# Fitting an antibody to a CoA-binding domain

The surface we are looking at belongs to a CoA-binding domain-containing protein from Erysipelotrichales. It brings together loops, short stretches of strand and helices rich in acidic side chains. Our binder is an antibody Fv, with residues numbered sequentially along each chain.

The target sequence: MNPKDILNKYYHFAVIGVSPNKEKFGYKIYQRLKERGYDTYGVSPLYDKVDNNLLYSSLEEIENPIDVVVFVTKKEHAYDYVDEMTGLGIHYAWMQPHTYDNELLEYMKSVGITPILACILVETS

The starting heavy and light chains: VH: QVQLVQSGAEVKKPGASVKVSCKASGYTFTDYRMHWVRQAPGQGLEWMGYIVPEDGDTKYNEKFKGKATMTSDTSASTAYMELSSLRSDDTAVYYCARGKGWRPNLLAYWGQGTTVTVSS VL: DIVMTQSPSTLSASVGDRVTITCKASQSIKSRLAWYQQKPGKAPKLLISDASTLQSGVPSRFSGSGSGTEFTLTISSLQPDDFATYFCQQDFTRLLTFGQGTKLEIK

A model of the two together, with the target as the first chain:
């Protein structure tokens, strides 16, 4: 499924790697999805808020349904979240540039997760 | 390897303050929260809060708001926890702890503990 | 806050016994439960994450189970090194809470 199809079909997004630093992609991607009207939840292992919005410590903490998980993290950090996705029945992982390698992508596919290799900022420009 | 080394034991009188240090090594200090956990004699573990060393933001357990102040010195890779207006029921072992990988609240790394004794 | 309640508070057992410790959460934490072992004068040691996942180097006689609000830690054949205090902890939210502890004593 191509990136535009995902953005047209789904509305509930979780962003992994959100930062309150406005110069970081984690901030920009989180805010872009909110600006475009998506129901957007932020997850951070470090920060607990961005512009007065709650950031979650894990995907499982989010009580609302999630369709797509957006990764704005280094590939080494993705595996725990991929495992959470399988437990929650979330099947789409949007992989920002520089967040993956072939090993991670093969792991995702092996557990029933479809990786989307694109940039949110590009696809929503 | 990840190590957390805390300052030595302290004996204080009621009304004093104490500042416990936790020096981190073996990882990038600013990438992870630093938690503080209290254990009174013969009692269980109580989470006190954490600091985000990167920007100095803190999250406190409500029980310890106004009692504990958490700070850090990123150039020294050291977290601090200060207890003010000490009372005898502040006598406890105080631990610093860090999360496992991207599980910030799964406390895999612990300091050796600092015993603070408050007696009159 | 999510309240974690352990039972029993103290458990006396002999080497070779099968031991079970229970932890209840005041609301669902799914499988986000950890177990720690603490020996006198030492920091806690993480044994189990995600209710049932043994940490590296933890003996296979330790096992965990449960989800939602009720969880158990089982030691299948108690060894001398296992006499300690055990704590459950939820890592479901940023406001961490521990159970009150279960002291496992030699009979």

Every structure here, and every rise, fall or standstill in binding, is computed rather than measured. Each design makes replacements in the best sequence so far, which we call the template. We begin with a template that the modelling cannot place reliably on the target.

## Design 1

What heavy Val52Asp + heavy Glu54Arg + light Arg32Gly does, basically, is reduce predicted binding. These replacements rearrange the charges in CDR-H2 and remove a positive charge from CDR-L1. Neither version has a trustworthy pose, so contacts cannot tell us why, and we keep the starting template.

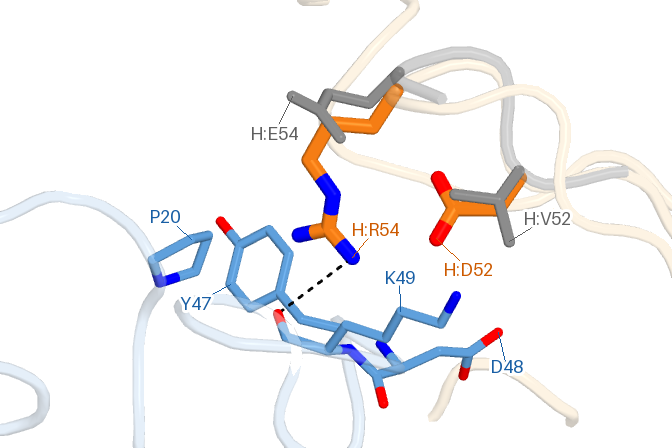
Heavy Glu54Arg and heavy Val52Asp, with the old binder laid onto the new pose, old side chains in gray, new ones in orange, and target Pro20, Tyr47, Asp48 and Lys49 in blue. Throughout, dashed lines are the polar contacts of just the one model drawn; the text goes by what most predictions agree on, which may be fewer bonds.

## Design 2

Now light Arg94Ile and binding to the target: the predicted direction is downward. A long, charged hydrogen-bond donor in CDR-L3 becomes a branched hydrocarbon. The placement is uncertain before and after, so we set this one aside unexplained.

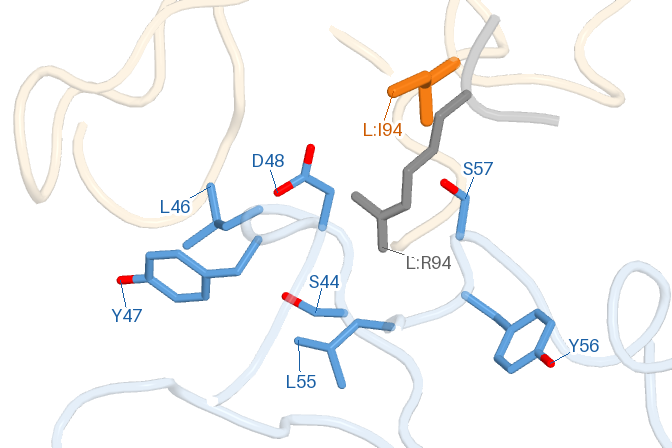
Light Arg94Ile beside target Ser44, Tyr47, Asp48, Leu55, Tyr56 and Ser57.

## Design 3

With heavy Asp31Ser, modelled binding weakens. This CDR-H1 position stays small and polar but gives up its negative charge. Without a dependable pose we cannot name a lost partner, and the aspartate stays.

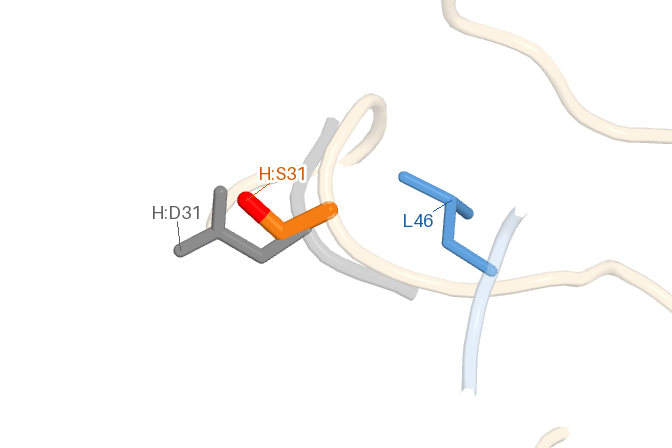
Heavy Asp31Ser near target Leu46.

## Design 4

The binder with heavy Tyr32Trp is predicted to underperform the template. Next door in CDR-H1, we have enlarged an aromatic ring and removed its hydroxyl. The antibody still finds no convincing position, so the cause remains open and we keep tyrosine.

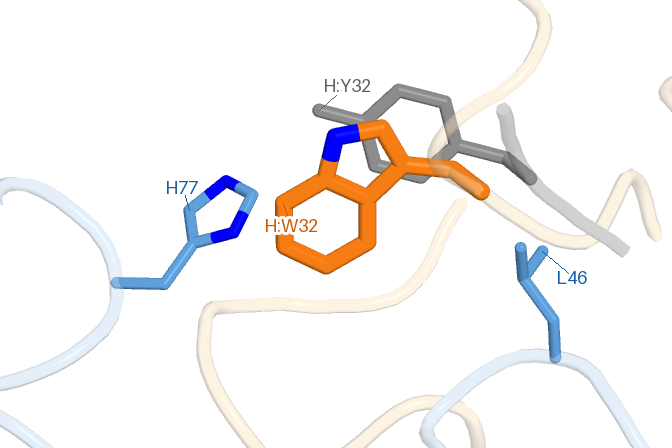
Heavy Tyr32Trp with target Leu46 and His77.

## Design 5

Relative to the template, light Lys30Val is expected to bind worse. It exchanges a flexible, positive side chain in CDR-L1 for a short, nonpolar one. Again we have no reliable contacts to compare, and the template stands.

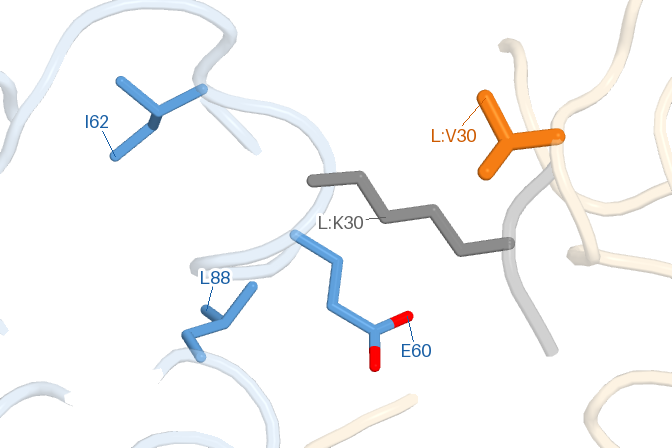
Light Lys30Val alongside target Glu60, Ile62 and Leu88.

## Design 6

What heavy Asp31Met does is lower predicted binding. Both serine and methionine now fare worse than aspartate, which hints that the negative charge is useful. With the pose unresolved, that is only an inference. Aspartate remains.

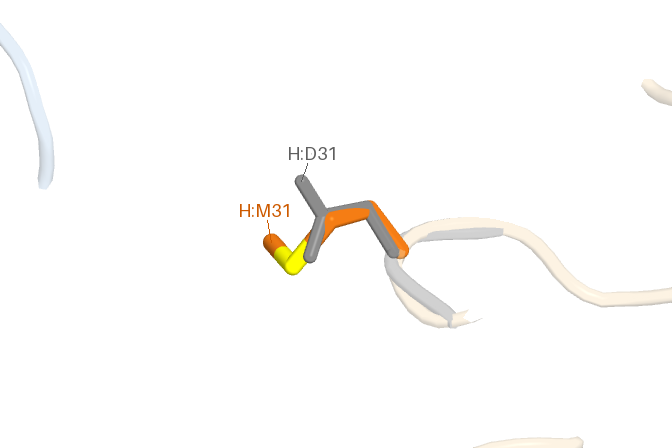
Heavy Asp31Met, with no target residue close enough to be drawn.

## Design 7

For heavy Asp57Val, the direction of predicted binding is sharply upward. We now have a credible pose, in which the new CDR-H2 valine rests against target Tyr47.

Why might that help? A carboxylate is costly to strip of water, whereas valine sits comfortably against an aromatic ring. Target Asp48 is also next in the loop, so the replacement may relieve some charge repulsion. This design becomes our template.

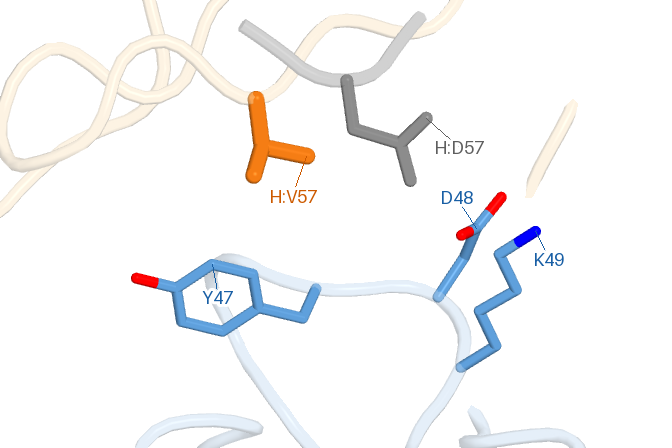
Heavy Asp57Val beside target Tyr47, Asp48 and Lys49.

## Design 8

With heavy Arg33Gly, computed binding holds about steady. The CDR-H1 arginine hydrogen-bonds to the backbone of target Pro45 and Leu46 and leans on Leu46, which glycine only grazes.

The antibody shifts, however. Heavy Tyr50 and heavy Pro104 settle against target Leu46, and that tyrosine also bonds to the leucine's backbone, while heavy Tyr32 leaves target His77. The gains plausibly offset the losses, and we keep the template.

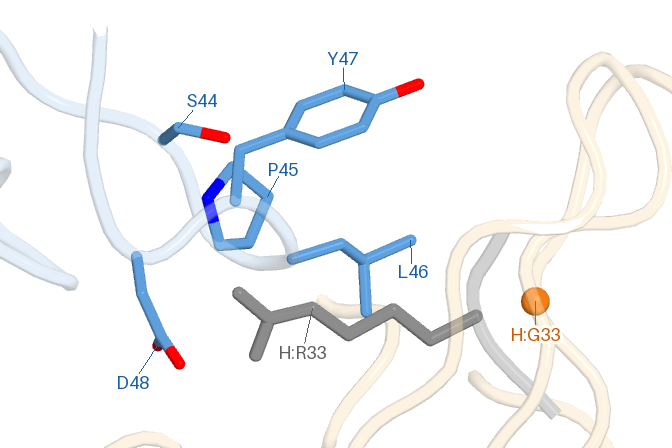
Heavy Arg33Gly and the target stretch from Ser44 to Asp48.

## Design 9

The binder with heavy Arg33Gly + light Asp91Thr + light Thr93Ser is predicted to outbind the template by a wide margin. Glycine again surrenders the arginine's hold on target Pro45 and Leu46. In CDR-L3, light position 91 has no lasting target contact in either form, and light position 93 merely brushes target Glu61 in both.

The new contacts appear elsewhere. Light Arg94 gains hydrogen bonds to the backbone of target Ser44 and Tyr47, and heavy Asn105 bonds to target Ser57. Meanwhile, heavy Tyr32 loses target His77, and heavy Trp102 loses target Tyr81.

Since the glycine alone is roughly neutral, the light replacements seem to matter, perhaps by helping CDR-L3 present its arginine. We cannot separate them or say whether they need the glycine. All three go forward into the new template.

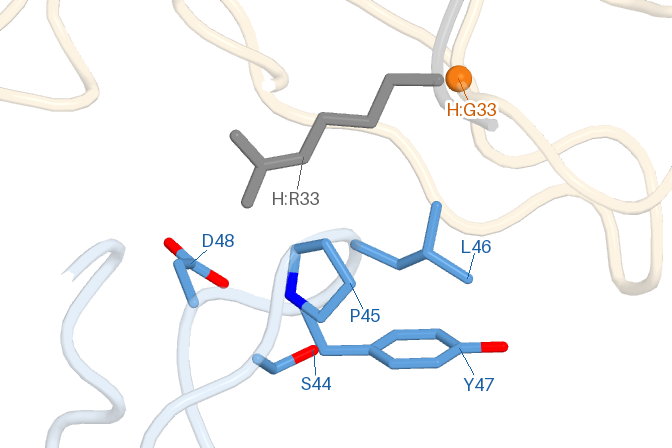
Heavy Arg33Gly with target Ser44, Pro45, Leu46, Tyr47 and Asp48.

## Design 10

Relative to this template, light Arg94Trp is expected to bind worse. Arginine hydrogen-bonds to the backbone of target Ser44, Tyr47, Leu55 and Tyr56 while lying against Asp48 and Ser57. Tryptophan spreads over target Pro45 through Asp48 and Ser57, but keeps only the backbone bond to Tyr47.

Arginine can donate hydrogen bonds in several directions, which an indole ring cannot. Broader packing apparently fails to repay that loss, so arginine stays.

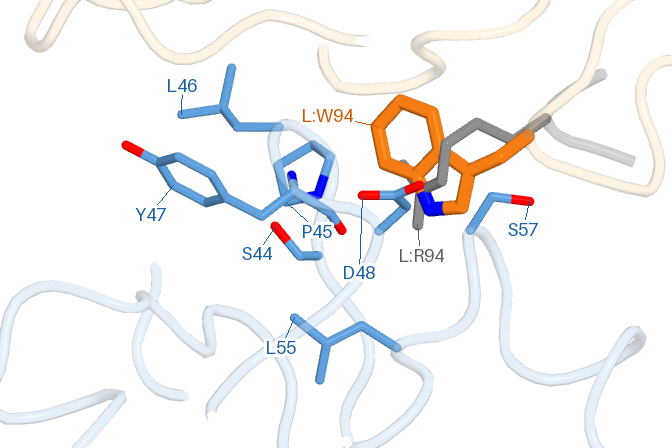
Light Arg94Trp among target Ser44 through Asp48, Leu55 and Ser57.

## Design 11

What heavy Glu54Trp does, basically, is leave predicted binding as it is. The CDR-H2 glutamate forms a salt bridge with target Lys24, whereas tryptophan just skims target Tyr47. That bridge may therefore contribute little, as often happens when water competes for the charges. The template is unchanged.

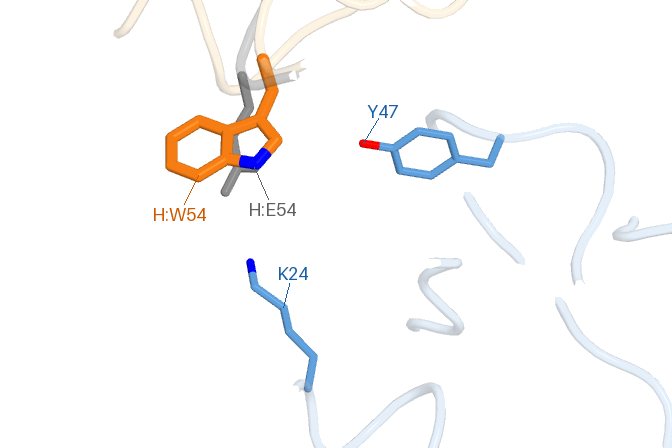
Heavy Glu54Trp with target Lys24 and Tyr47.

## Design 12

Take heavy Glu54Ile + heavy Trp102His + light Phe92His: predicted binding goes down. Isoleucine drops the bridge to target Lys24 and hardly reaches Tyr47. In CDR-H3, histidine trades tryptophan's contact with target His77 for packing against Asp80, Tyr81 and Glu84, with hydrogen bonds to those acids. The light histidine loses most of phenylalanine's contact with target Glu61.

Elsewhere, heavy Asp31 and Tyr32 pick up target His77. But heavy Lys59 and Arg103 stop packing against target Asp48 and Asp80, respectively, and light Arg32 loses its bridge to target Glu60. New hydrogen bonds, then, need not mean a better interface. We cannot single out a culprit, and we adopt none of these replacements.

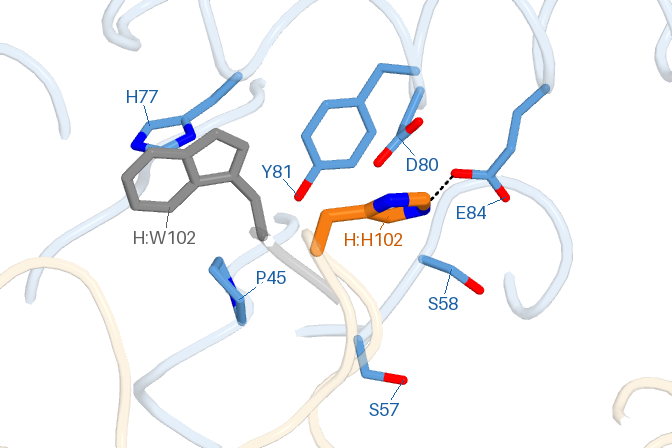
Heavy Trp102His near target His77, Asp80, Tyr81 and Glu84.

## Design 13

With heavy Lys59His + light Arg32Lys + light Phe92Lys, modelled binding weakens greatly. The histidine still rests on target Asp48, but a hydrogen bond replaces the salt bridge. Light Arg32 bridges target Glu60 and Glu84, while lysine there holds only Glu60. At light position 92, packing against target Glu61 gives way to a salt bridge with Glu63.

Positive charge alone seems insufficient for this acidic patch, where reach and shape may matter too. The individual effects are entangled, and we keep the template.

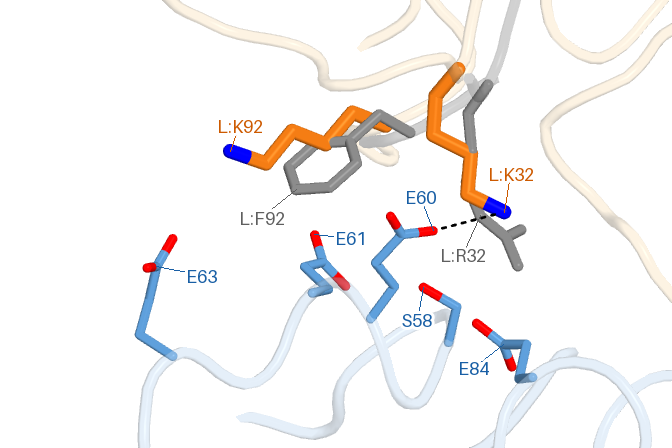
Light Arg32Lys and light Phe92Lys with target Glu60, Glu61, Glu63 and Glu84.

## Design 14

The binder with heavy Trp102Tyr roughly matches the template in predicted binding. Either ring lies against target His77, suggesting that the smaller tyrosine supplies enough aromatic surface. With no clear gain, tryptophan stays.

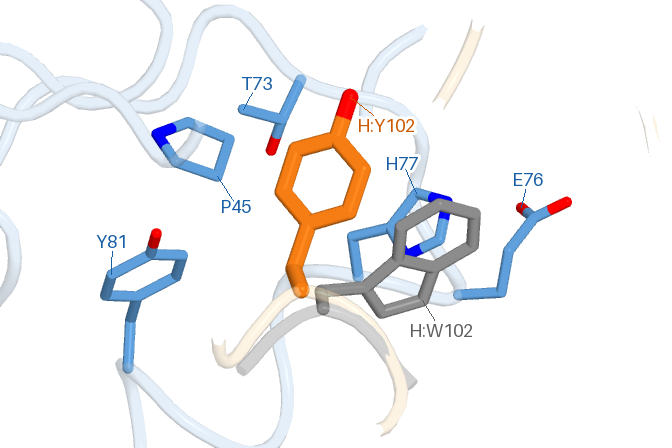
Heavy Trp102Tyr beside target Glu76, His77 and Tyr81.

## Design 15

Relative to the template, heavy Pro104Gly is predicted to bind worse. The CDR-H3 proline nestles against target Pro45, which glycine scarcely reaches. Heavy Asn105 also loses its hydrogen bond to target Ser57, although heavy Trp102 gains contact with target Tyr81, and light Arg94 with target Pro45 and Leu46.

Proline restricts the backbone and glycine frees it, so the ring may be shaping the loop as well as touching the target. We retain it.

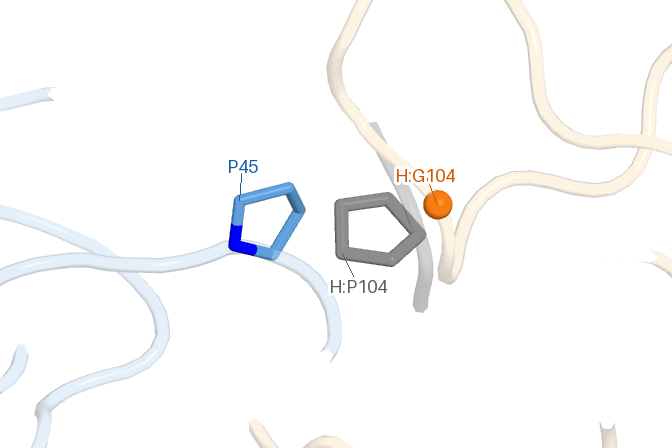
Heavy Pro104Gly next to target Pro45.

## Design 16

What heavy Asp55Met + heavy Pro104Leu + light Arg32Gln does is cut predicted binding steeply. Methionine lies against target Asn21 and Tyr47 but lacks aspartate's hydrogen bond to that tyrosine, which heavy Glu54 takes up instead. Leucine preserves the contact with target Pro45, yet heavy Asn105 again loses target Ser57. Glutamine forfeits the salt bridges to target Glu60 and Glu84, keeping only a faint touch on Glu60.

This fits a role for both proline's shape and arginine's charge, though we cannot divide the blame. The template stands.

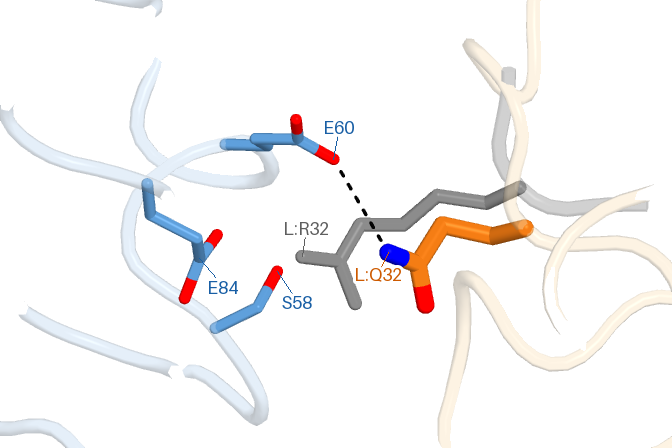
Light Arg32Gln with target Ser58, Glu60 and Glu84.

## Design 17

For heavy Asp31Glu + heavy Gly33Leu + light Arg94Gln, the direction of predicted binding is steeply downward. Glutamate preserves aspartate's salt bridge with target Lys74, and leucine makes fuller contact with target Leu46 than glycine does. Glutamine still rests on target Ser57 but loses Asp48 and the arginine's whole network of backbone bonds.

That network is the likeliest explanation, since isoleucine and tryptophan at light position 94 each fare worse on their own. The heavy replacements may contribute too, and none of the three is kept.

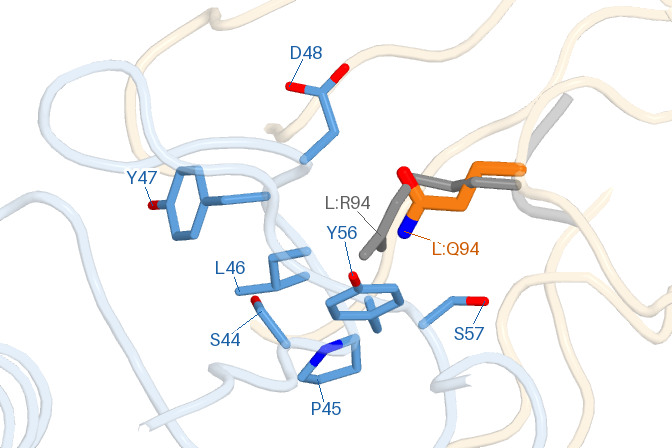
Light Arg94Gln among target Ser44 through Asp48, Tyr56 and Ser57.

## What the predictions favor

Our best overall is design 9, carrying heavy Arg33Gly + heavy Asp57Val + light Asp91Thr + light Thr93Ser. It is predicted to bind far better than the start, with moderate confidence in the modelled interface.

Its sequences: VH: QVQLVQSGAEVKKPGASVKVSCKASGYTFTDYGMHWVRQAPGQGLEWMGYIVPEDGVTKYNEKFKGKATMTSDTSASTAYMELSSLRSDDTAVYYCARGKGWRPNLLAYWGQGTTVTVSS VL: DIVMTQSPSTLSASVGDRVTITCKASQSIKSRLAWYQQKPGKAPKLLISDASTLQSGVPSRFSGSGSGTEFTLTISSLQPDDFATYFCQQTFSRLLTFGQGTKLEIK

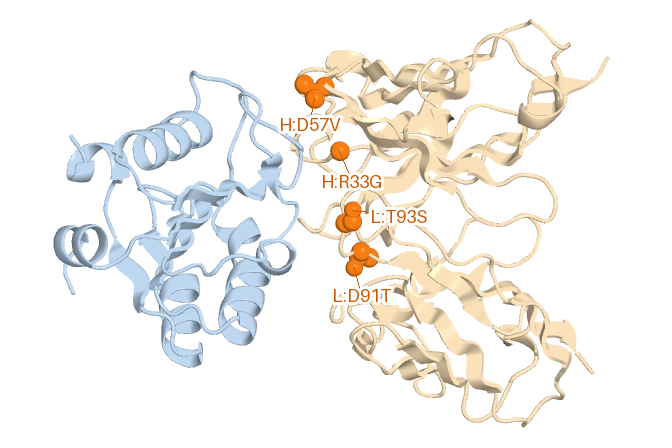
The whole final complex, with the target in pale blue, the binder in pale orange and side chains that differ from the start as orange spheres.

So what does this target want? Around its Ser44 to Asp48 stretch, the predictions favor nonpolar packing combined with hydrogen bonds to the backbone. The clearest evidence supports a small hydrophobic valine at heavy 57 against target Tyr47, a rigid proline at heavy 104 against target Pro45, and arginine at light 94 as the hydrogen-bond donor. Heavy Tyr50, Val52, Asp55 and Asn105 fill out this part of the interface. Glycine at heavy 33, threonine at light 91 and serine at light 93 are favored as a set.

Around that core, the predictions favor matched charges: light Arg32 with target Glu60 and Glu84, heavy Lys59 with target Asp48, and heavy Asp31 with target Lys74. Light Phe92 adds packing against target Glu61. Support here is less direct, coming from combined replacements or uncertain poses. There is some freedom at heavy 102, which accepts tryptophan or tyrosine, and at heavy 54, whose salt bridge looks dispensable.

What the predictions advise against is an aspartate at heavy 57, a flexible glycine at heavy 104, and giving up the backbone hydrogen bonds of light Arg94 for extra bulk.